Scientist: How does a nanobody grip a helical surface where leucine and phenylalanine lie among charged side chains? It has to cover greasy groups without stranding polar ones away from water. The target is an ANR family transcriptional regulator from Haemophilus.

Target sequence: MRPTYKTYAESAVKAEKKGHYLEAAKNWADAKRHTAVQKNIEYCQHRIDFCERHHFRLKSMGEINEKTPASRNV

Starting nanobody: EVQLVESGGGLVQPGGSLTLSCAASGFIPSFVPNAWYRQAPGKKRELVAGIGNSGYLHYMDSVKGRFTISRDNAKNSVYLQMNSLRAEDTAVYYCARYTIDETTGGEVTHWGQGTLVTVSS

Co-folded model of the target and the binder:
């Protein structure tokens, strides 16, 4: 089964939902290479930019040194 | 194996300029975001500037308008032009590359050894 635009775009969306923005950006870049539709190309580029912006925003925030799993279920 | 080598640090007077360079060697996945971090004695390492695969530019607030990050992908090199330097910019500066494989939050996988920048009268 060959990867398609849809396959990469779905993988990118899944990565965004996990907050894995560099993984998402790579999958959007792969999706972009698997389409000739200009609107899809532009959409992928906008998502790449969004993902990279959020990656750096997360890295610029104070580093979290509290890894307390007890509060996760709220 | 990837190695990052920084250069261009040194002693400079307030208001001066320096250009930091970071050359990467070894096999490097293409289109990986790059960053400069710095660490002053007794302080946490902090993100100074980043450049995304798409050319997105990020700067910490205190360096906006004074520092410029750039990248030459053909040379696998990243640069930090630092202008209007202030005493508070004194730190060891580290070049960093992120990974995009695996399920991490885009952690730094490669650090340079660091280059010291001292801004002092």
């Amino acid at each position: 089964m060959r990867p398609t635009y849809k396959t990469y775009a779905e993988s990118a969306v899944k990565a965004e939902k996990k907050g894995h923005y560099l993984e998402a950006a790579k999958n959007w870049a792969d999706a972009k290479r698997h389409t000739a539709v200009q609107k899809n190309i532009e959409y992928c580029q906008h998502r790449i930019d969004f993902c990279e912006r959020h990656h750096f925003r997360l890295k610029s925030m104070g580093e979290i040194n509290e890894k307390t799993p007890a509060s996760r279920n709220v | 194996e990837v190695q990052l080598v920084e250069s261009g640090g040194g002693l400079v007077q307030p208001g001066g300029s320096l250009t930091l360079s970071c050359a990467a060697s070894g096999f490097i996945p293409s289109f990986v975001p790059n960053a400069w971090y710095r660490q002053a004695p007794g302080k946490k390492r902090e993100l100074v500037a980043g450049i995304g695969n798409s050319g997105y530019l990020h700067y910490m607030d205190s360096v906006k308008g004074r520092f410029t990050i750039s990248r030459d992908n053909a040379k696998n090199s990243v640069y930090l032009q630092m202008n209007s330097l202030r005493a508070e910019d004194t730190a060891v500066y580290y070049c960093a590359r992120y990974t995009i494989d695996e399920t991490t939050g885009g952690e730094v996988t490669h650090w340079g050894q660091g280059t010291l920048v001292t801004v002092s009268s």

Colleague: Every structure and change in binding here comes from prediction, not measurement. Numbering runs sequentially along each chain, without an antibody scheme. Initially, the binder's P33 in CDR1 and Y98 in CDR3 both rest against target L22 and F56. In CDR2, Y56 and H58 also meet F56, while S54 hydrogen-bonds to target D49 and E52. Each design is compared with its parent, the best one so far.

Scientist: What does Y98R+I100T do in CDR3?

Colleague: It is predicted to diminish binding sharply. In the parent, Y98 lies against target L22, H55, F56 and K59, and I100 against L22 and K26. The mutant has no reliable placement. Losing hydrophobic surface and adding positive charge near a lysine could both contribute. The starting design stays.

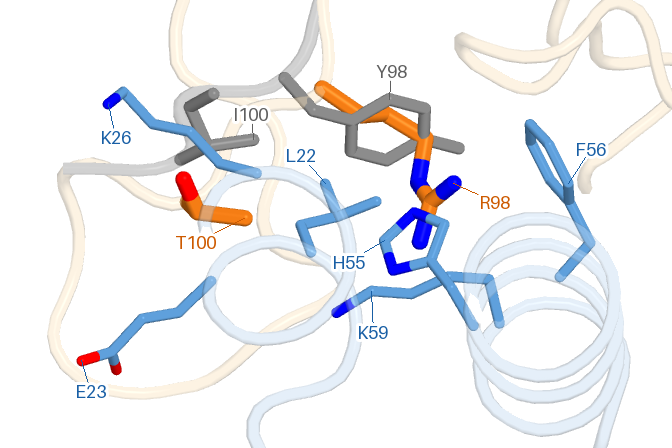
Y98R+I100T overlaid on the parent's pose near target L22, K26, H55, F56 and K59, with old side chains gray, new ones orange and target residues blue. These views use one predicted model apiece and draw its polar contacts as dashes; the text follows the consensus of the predictions, so the two can differ.

Scientist: And N53Y+G55H in CDR2?

Colleague: Predicted binding is about the same, so the parent stays. Binder Y53 keeps the backbone hydrogen bond to target E52 and adds packing against K26 and A29. Binder position 55 makes no lasting contact either way. Extra contact need not bring a gain.

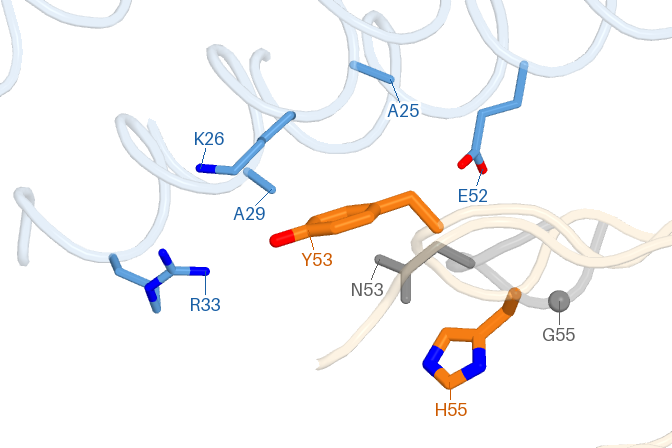
N53Y+G55H beside target K26, A29, R33 and E52.

Scientist: What about N34D in CDR1?

Colleague: It is neutral in silico and is not kept. Either side chain only grazes target F56. A salt bridge appears between binder E107 and target K59, without a net benefit.

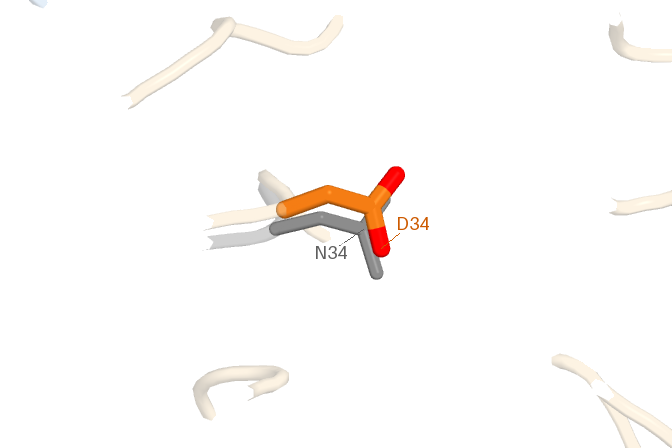
N34D, with no target residue near enough to draw.

Scientist: How does P33V+Y98M fare, across CDR1 and CDR3?

Colleague: It is predicted to boost binding and becomes the parent. Valine keeps proline's contacts with target L22 and F56, while methionine retains only H55 among tyrosine's partners. Elsewhere, binder F31 meets target L22, and binder E107 pairs with target K59. A slimmer, flexible side chain may let its neighbors settle, but this design cannot separate the two mutations.

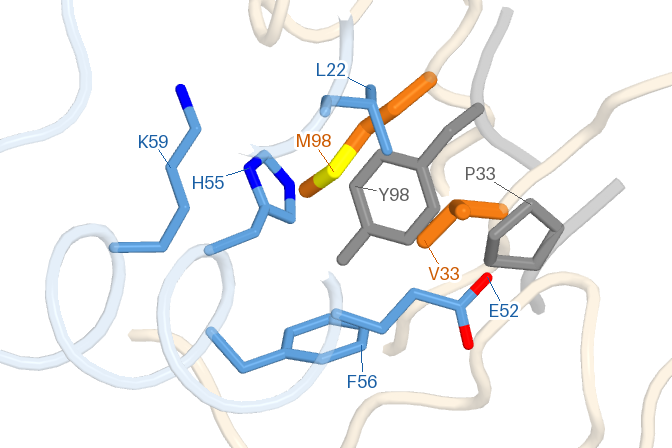
P33V+Y98M with target L22, H55, F56 and K59.

Scientist: What happens with G52I+S54V in CDR2?

Colleague: It underperforms badly in silico and is dropped. The parent's G52 skims target E52 and F56, and its S54 hydrogen-bonds to E52. No dependable pose emerges for the mutant. Isoleucine may crowd the space glycine leaves, and valine lacks serine's hydroxyl.

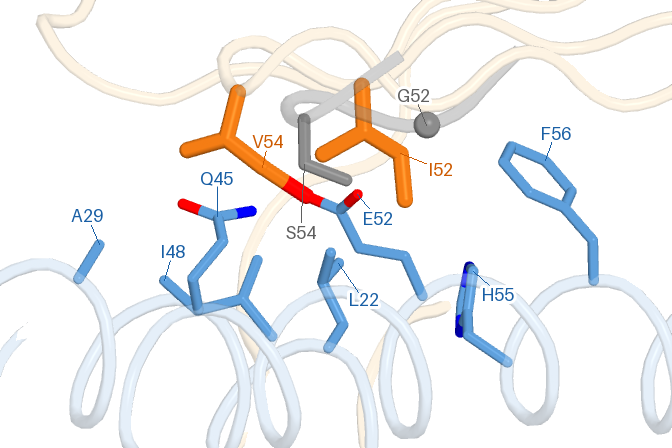
G52I+S54V near target I48, E52, H55 and F56.

Scientist: And N53D, in the same loop?

Colleague: It is expected to make little difference, and the parent stands. The pose shifts and binder G105 gains a backbone hydrogen bond with target L22, but position 53 still bonds to target E52. That bond uses the backbone, which may explain why it survives different side chains.

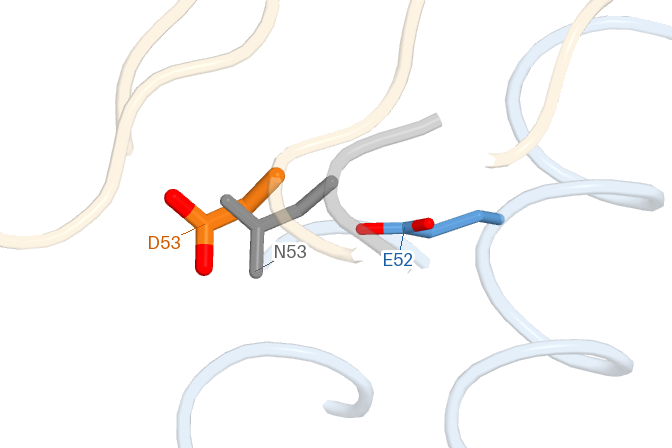
N53D beside target E52.

Scientist: What does I51V change?

Colleague: Predicted binding holds level, so isoleucine stays. Both residues at this CDR2 position merely brush target F56, so the missing methyl group probably does little at the interface.

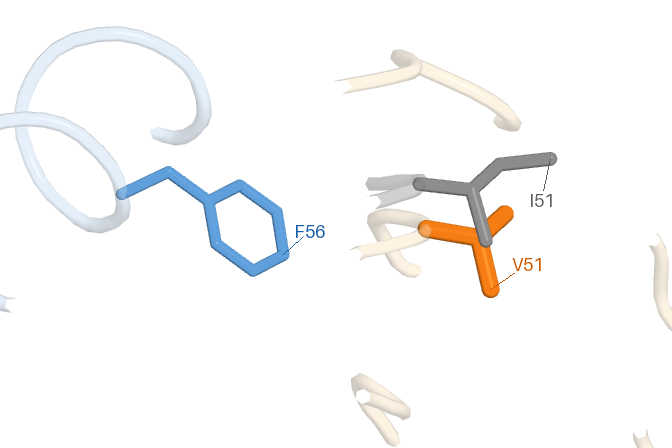
I51V beside target F56.

Scientist: How about V32Y+N53Y, in CDR1 and CDR2?

Colleague: The pair is predicted to stabilize the complex, and both mutations carry forward. Binder Y53 keeps the backbone bond to target E52, lies against A29 and hydrogen-bonds to R33, suiting a ring with a polar tip. Binder position 32 has no persistent contact before or after. It is tempting to credit Y53, but it brings no gain alongside G55H on the starting design, so Y32 or the changed background may matter.

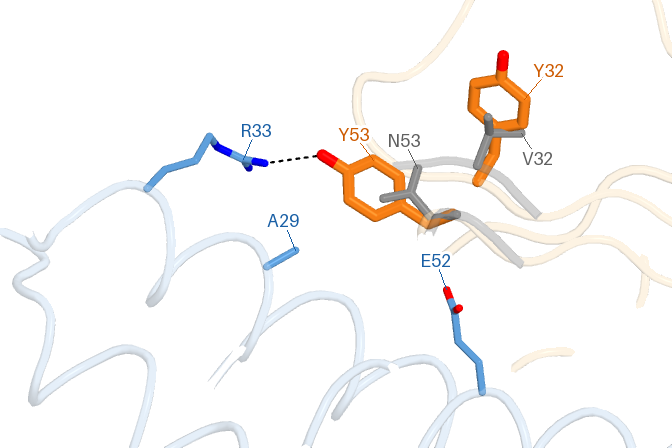
V32Y+N53Y with target A29, R33 and E52.

Scientist: What comes of G52Y+S54P in CDR2?

Colleague: It is expected to hurt severely, leaving the parent in place. There, G52 sits at the edge of contact with target E52 and F56, and S54 bonds to D49 and E52. The mutant cannot be placed with confidence. Tyrosine adds considerable bulk, and proline has neither a hydroxyl nor a backbone NH to donate, so either could be responsible.

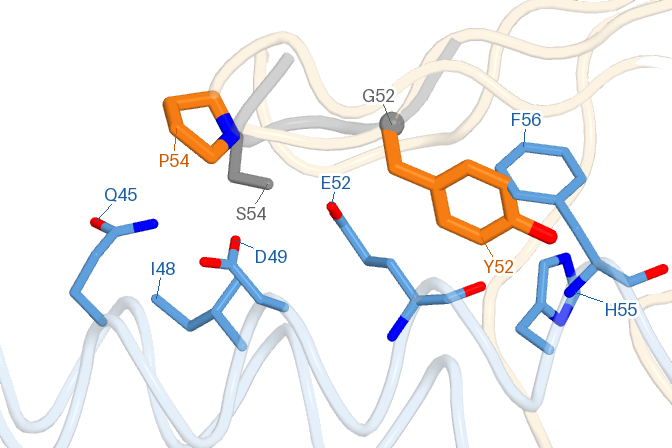
G52Y+S54P overlaid on the parent's pose near target D49, E52, H55 and F56.

Scientist: And S54V alone?

Colleague: It is predicted to bind worse and is set aside. Valine touches target I48 but gives up the hydrogen bonds to D49 and E52. This single mutation suggests that the acidic patch is better served by a small donor than by added hydrophobic contact.

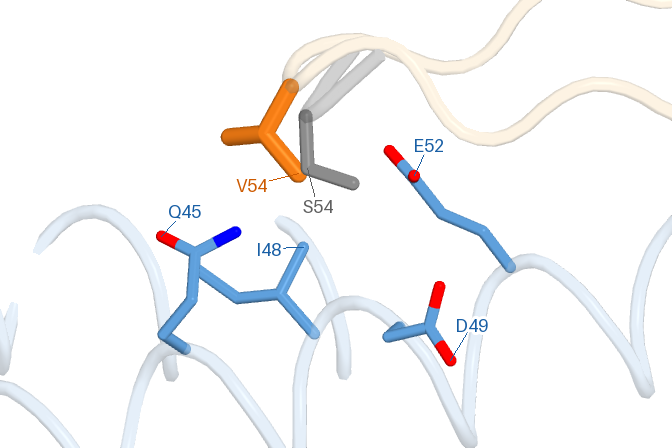
S54V with target Q45, I48, D49 and E52.

Scientist: What about F31V+S54G?

Colleague: It is predicted to destabilize the complex greatly, so neither is kept. In CDR1, F31 spans target L22, A25, K26 and A29, whereas valine reaches only K26. Glycine preserves the backbone bond to target E52 but loses serine's side-chain bonds. The pose shifts, and new contacts from binder Y53 and Y56 apparently cannot make up for trimming both loops.

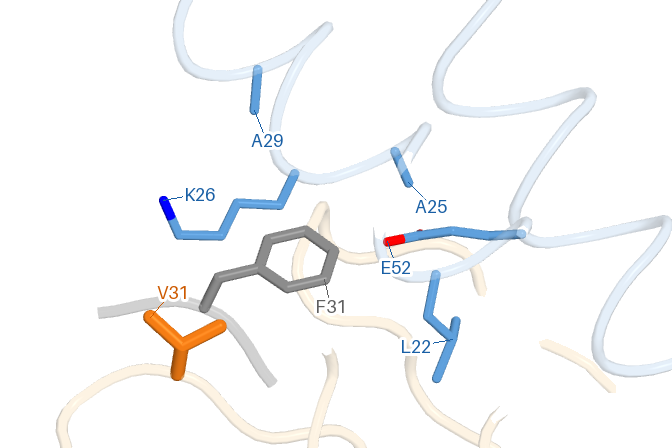
F31V with target L22, A25, K26 and A29.

Scientist: How does V33A+Y56R do, in CDR1 and CDR2?

Colleague: It underperforms the parent by a wide margin in silico and is discarded. Alanine keeps target L22 but loses F56. Arginine also loses F56, and while still lying along target E52 and R53, it brings its positive charge close to R53. Binder M98 picks up F56, but G106 loses its backbone bond to target K59. Poorer coverage of the phenylalanine and charge repulsion are both plausible causes.

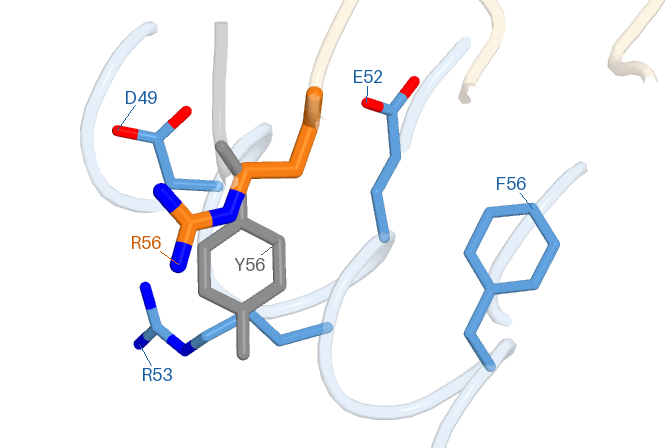
Y56R with target D49, E52, R53 and F56.

Scientist: And N34V+E107N?

Colleague: This design is predicted to bind far worse, and the parent remains. Its E107, in CDR3, forms salt bridges with target K59 and K67 and also touches E66, while its N34 hardly reaches F56. The mutant has no trustworthy pose. Neutral asparagine cannot form those salt bridges, though valine at 34 might also disturb the binder.

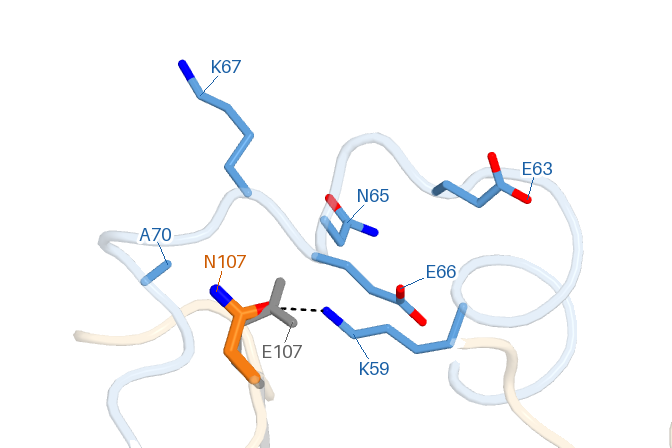
E107N near target K59, E66 and K67.

Scientist: What does the reversal M98Y do?

Colleague: It is expected to hurt, so methionine stays. Tyrosine touches target L22 as well as H55, while methionine touches just H55, so the contacts alone do not explain it. The comparison does isolate a preference for methionine in this parent, perhaps because it fits more flexibly.

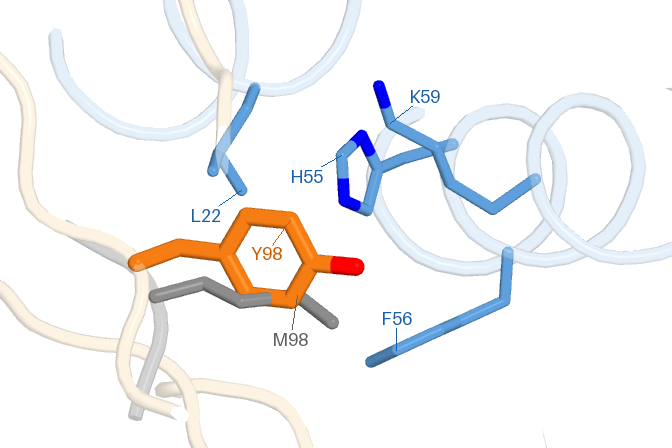
M98Y with target L22, H55, F56 and K59.

Scientist: What about G50A+T99V, in CDR2 and CDR3?

Colleague: It is predicted to diminish binding steeply and is not adopted. Alanine presses on target F56, which glycine only skims, and valine loses threonine's faint contact with L22. The pose shifts: binder F31, L47 and M98 lose target L22, S60 and H55 respectively, while new packing forms at target I48, D49 and F56. One added methyl may displace the interface, although T99V could contribute.

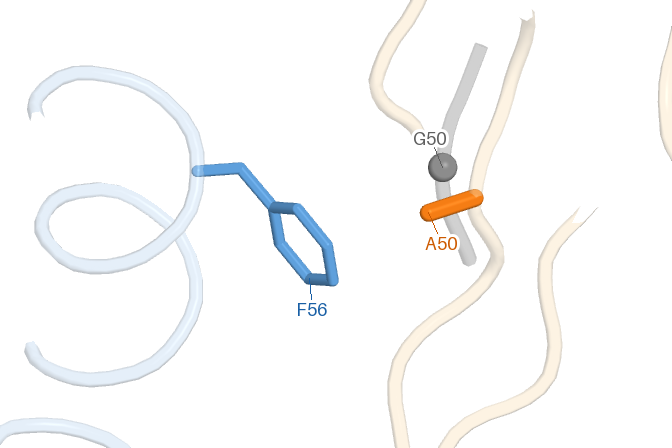
G50A beside target F56.

Scientist: And V108I in CDR3?

Colleague: It outperforms the parent in silico and is kept. Neither side chain contacts the target consistently. Elsewhere, binder E102 gains a salt bridge with target K26 and binder E107 settles against target L22, while binder G106 loses its backbone bond to K59. The effect is probably indirect, through the loop's shape.

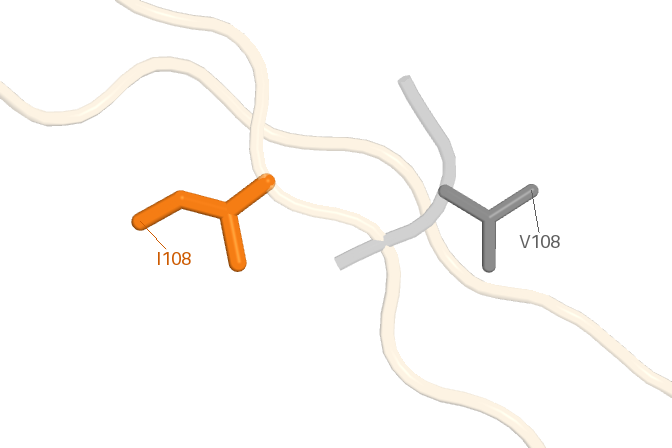
V108I, with the old binder overlaid on the new pose and no target residue near enough to draw.

Scientist: Which design is best overall?

Colleague: The one carrying V32Y+P33V+N53Y+Y98M+V108I. It is predicted to bind far better than the start, with a confidently modelled interface.

Final sequence: EVQLVESGGGLVQPGGSLTLSCAASGFIPSFYVNAWYRQAPGKKRELVAGIGYSGYLHYMDSVKGRFTISRDNAKNSVYLQMNSLRAEDTAVYYCARMTIDETTGGEITHWGQGTLVTVSS

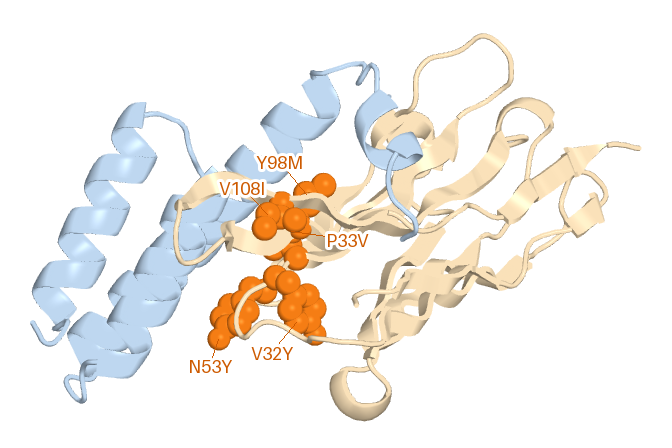
The whole final complex, with the target pale blue, the binder pale orange and side chains that differ from the start as orange spheres.

Scientist: So what does this target want from a binder?

Colleague: The predictions favor hydrophobic cover around target L22, H55 and F56. The binder supplies aromatic F31, Y56 and H58, aliphatic V33, I100 and framework L47, and flexible methionine rather than tyrosine at 98. Around that patch they favor matched polar groups: a small hydroxyl at binder 54 for target D49 and E52, and acids at binder 102 and 107 for target K26 and K59. Isoleucine at binder 108 seems to help indirectly, and the tyrosines at 32 and 53 are supported only as a pair.

They disfavor trading the binder's S54 hydrogen bonds for hydrophobic contact. With less certainty, since those mutations come in pairs, they also argue against enlarging binder G50 or G52, shrinking F31, V33 or I100, neutralizing E107, or placing arginine at 56 or 98 beside the target's own positive charges.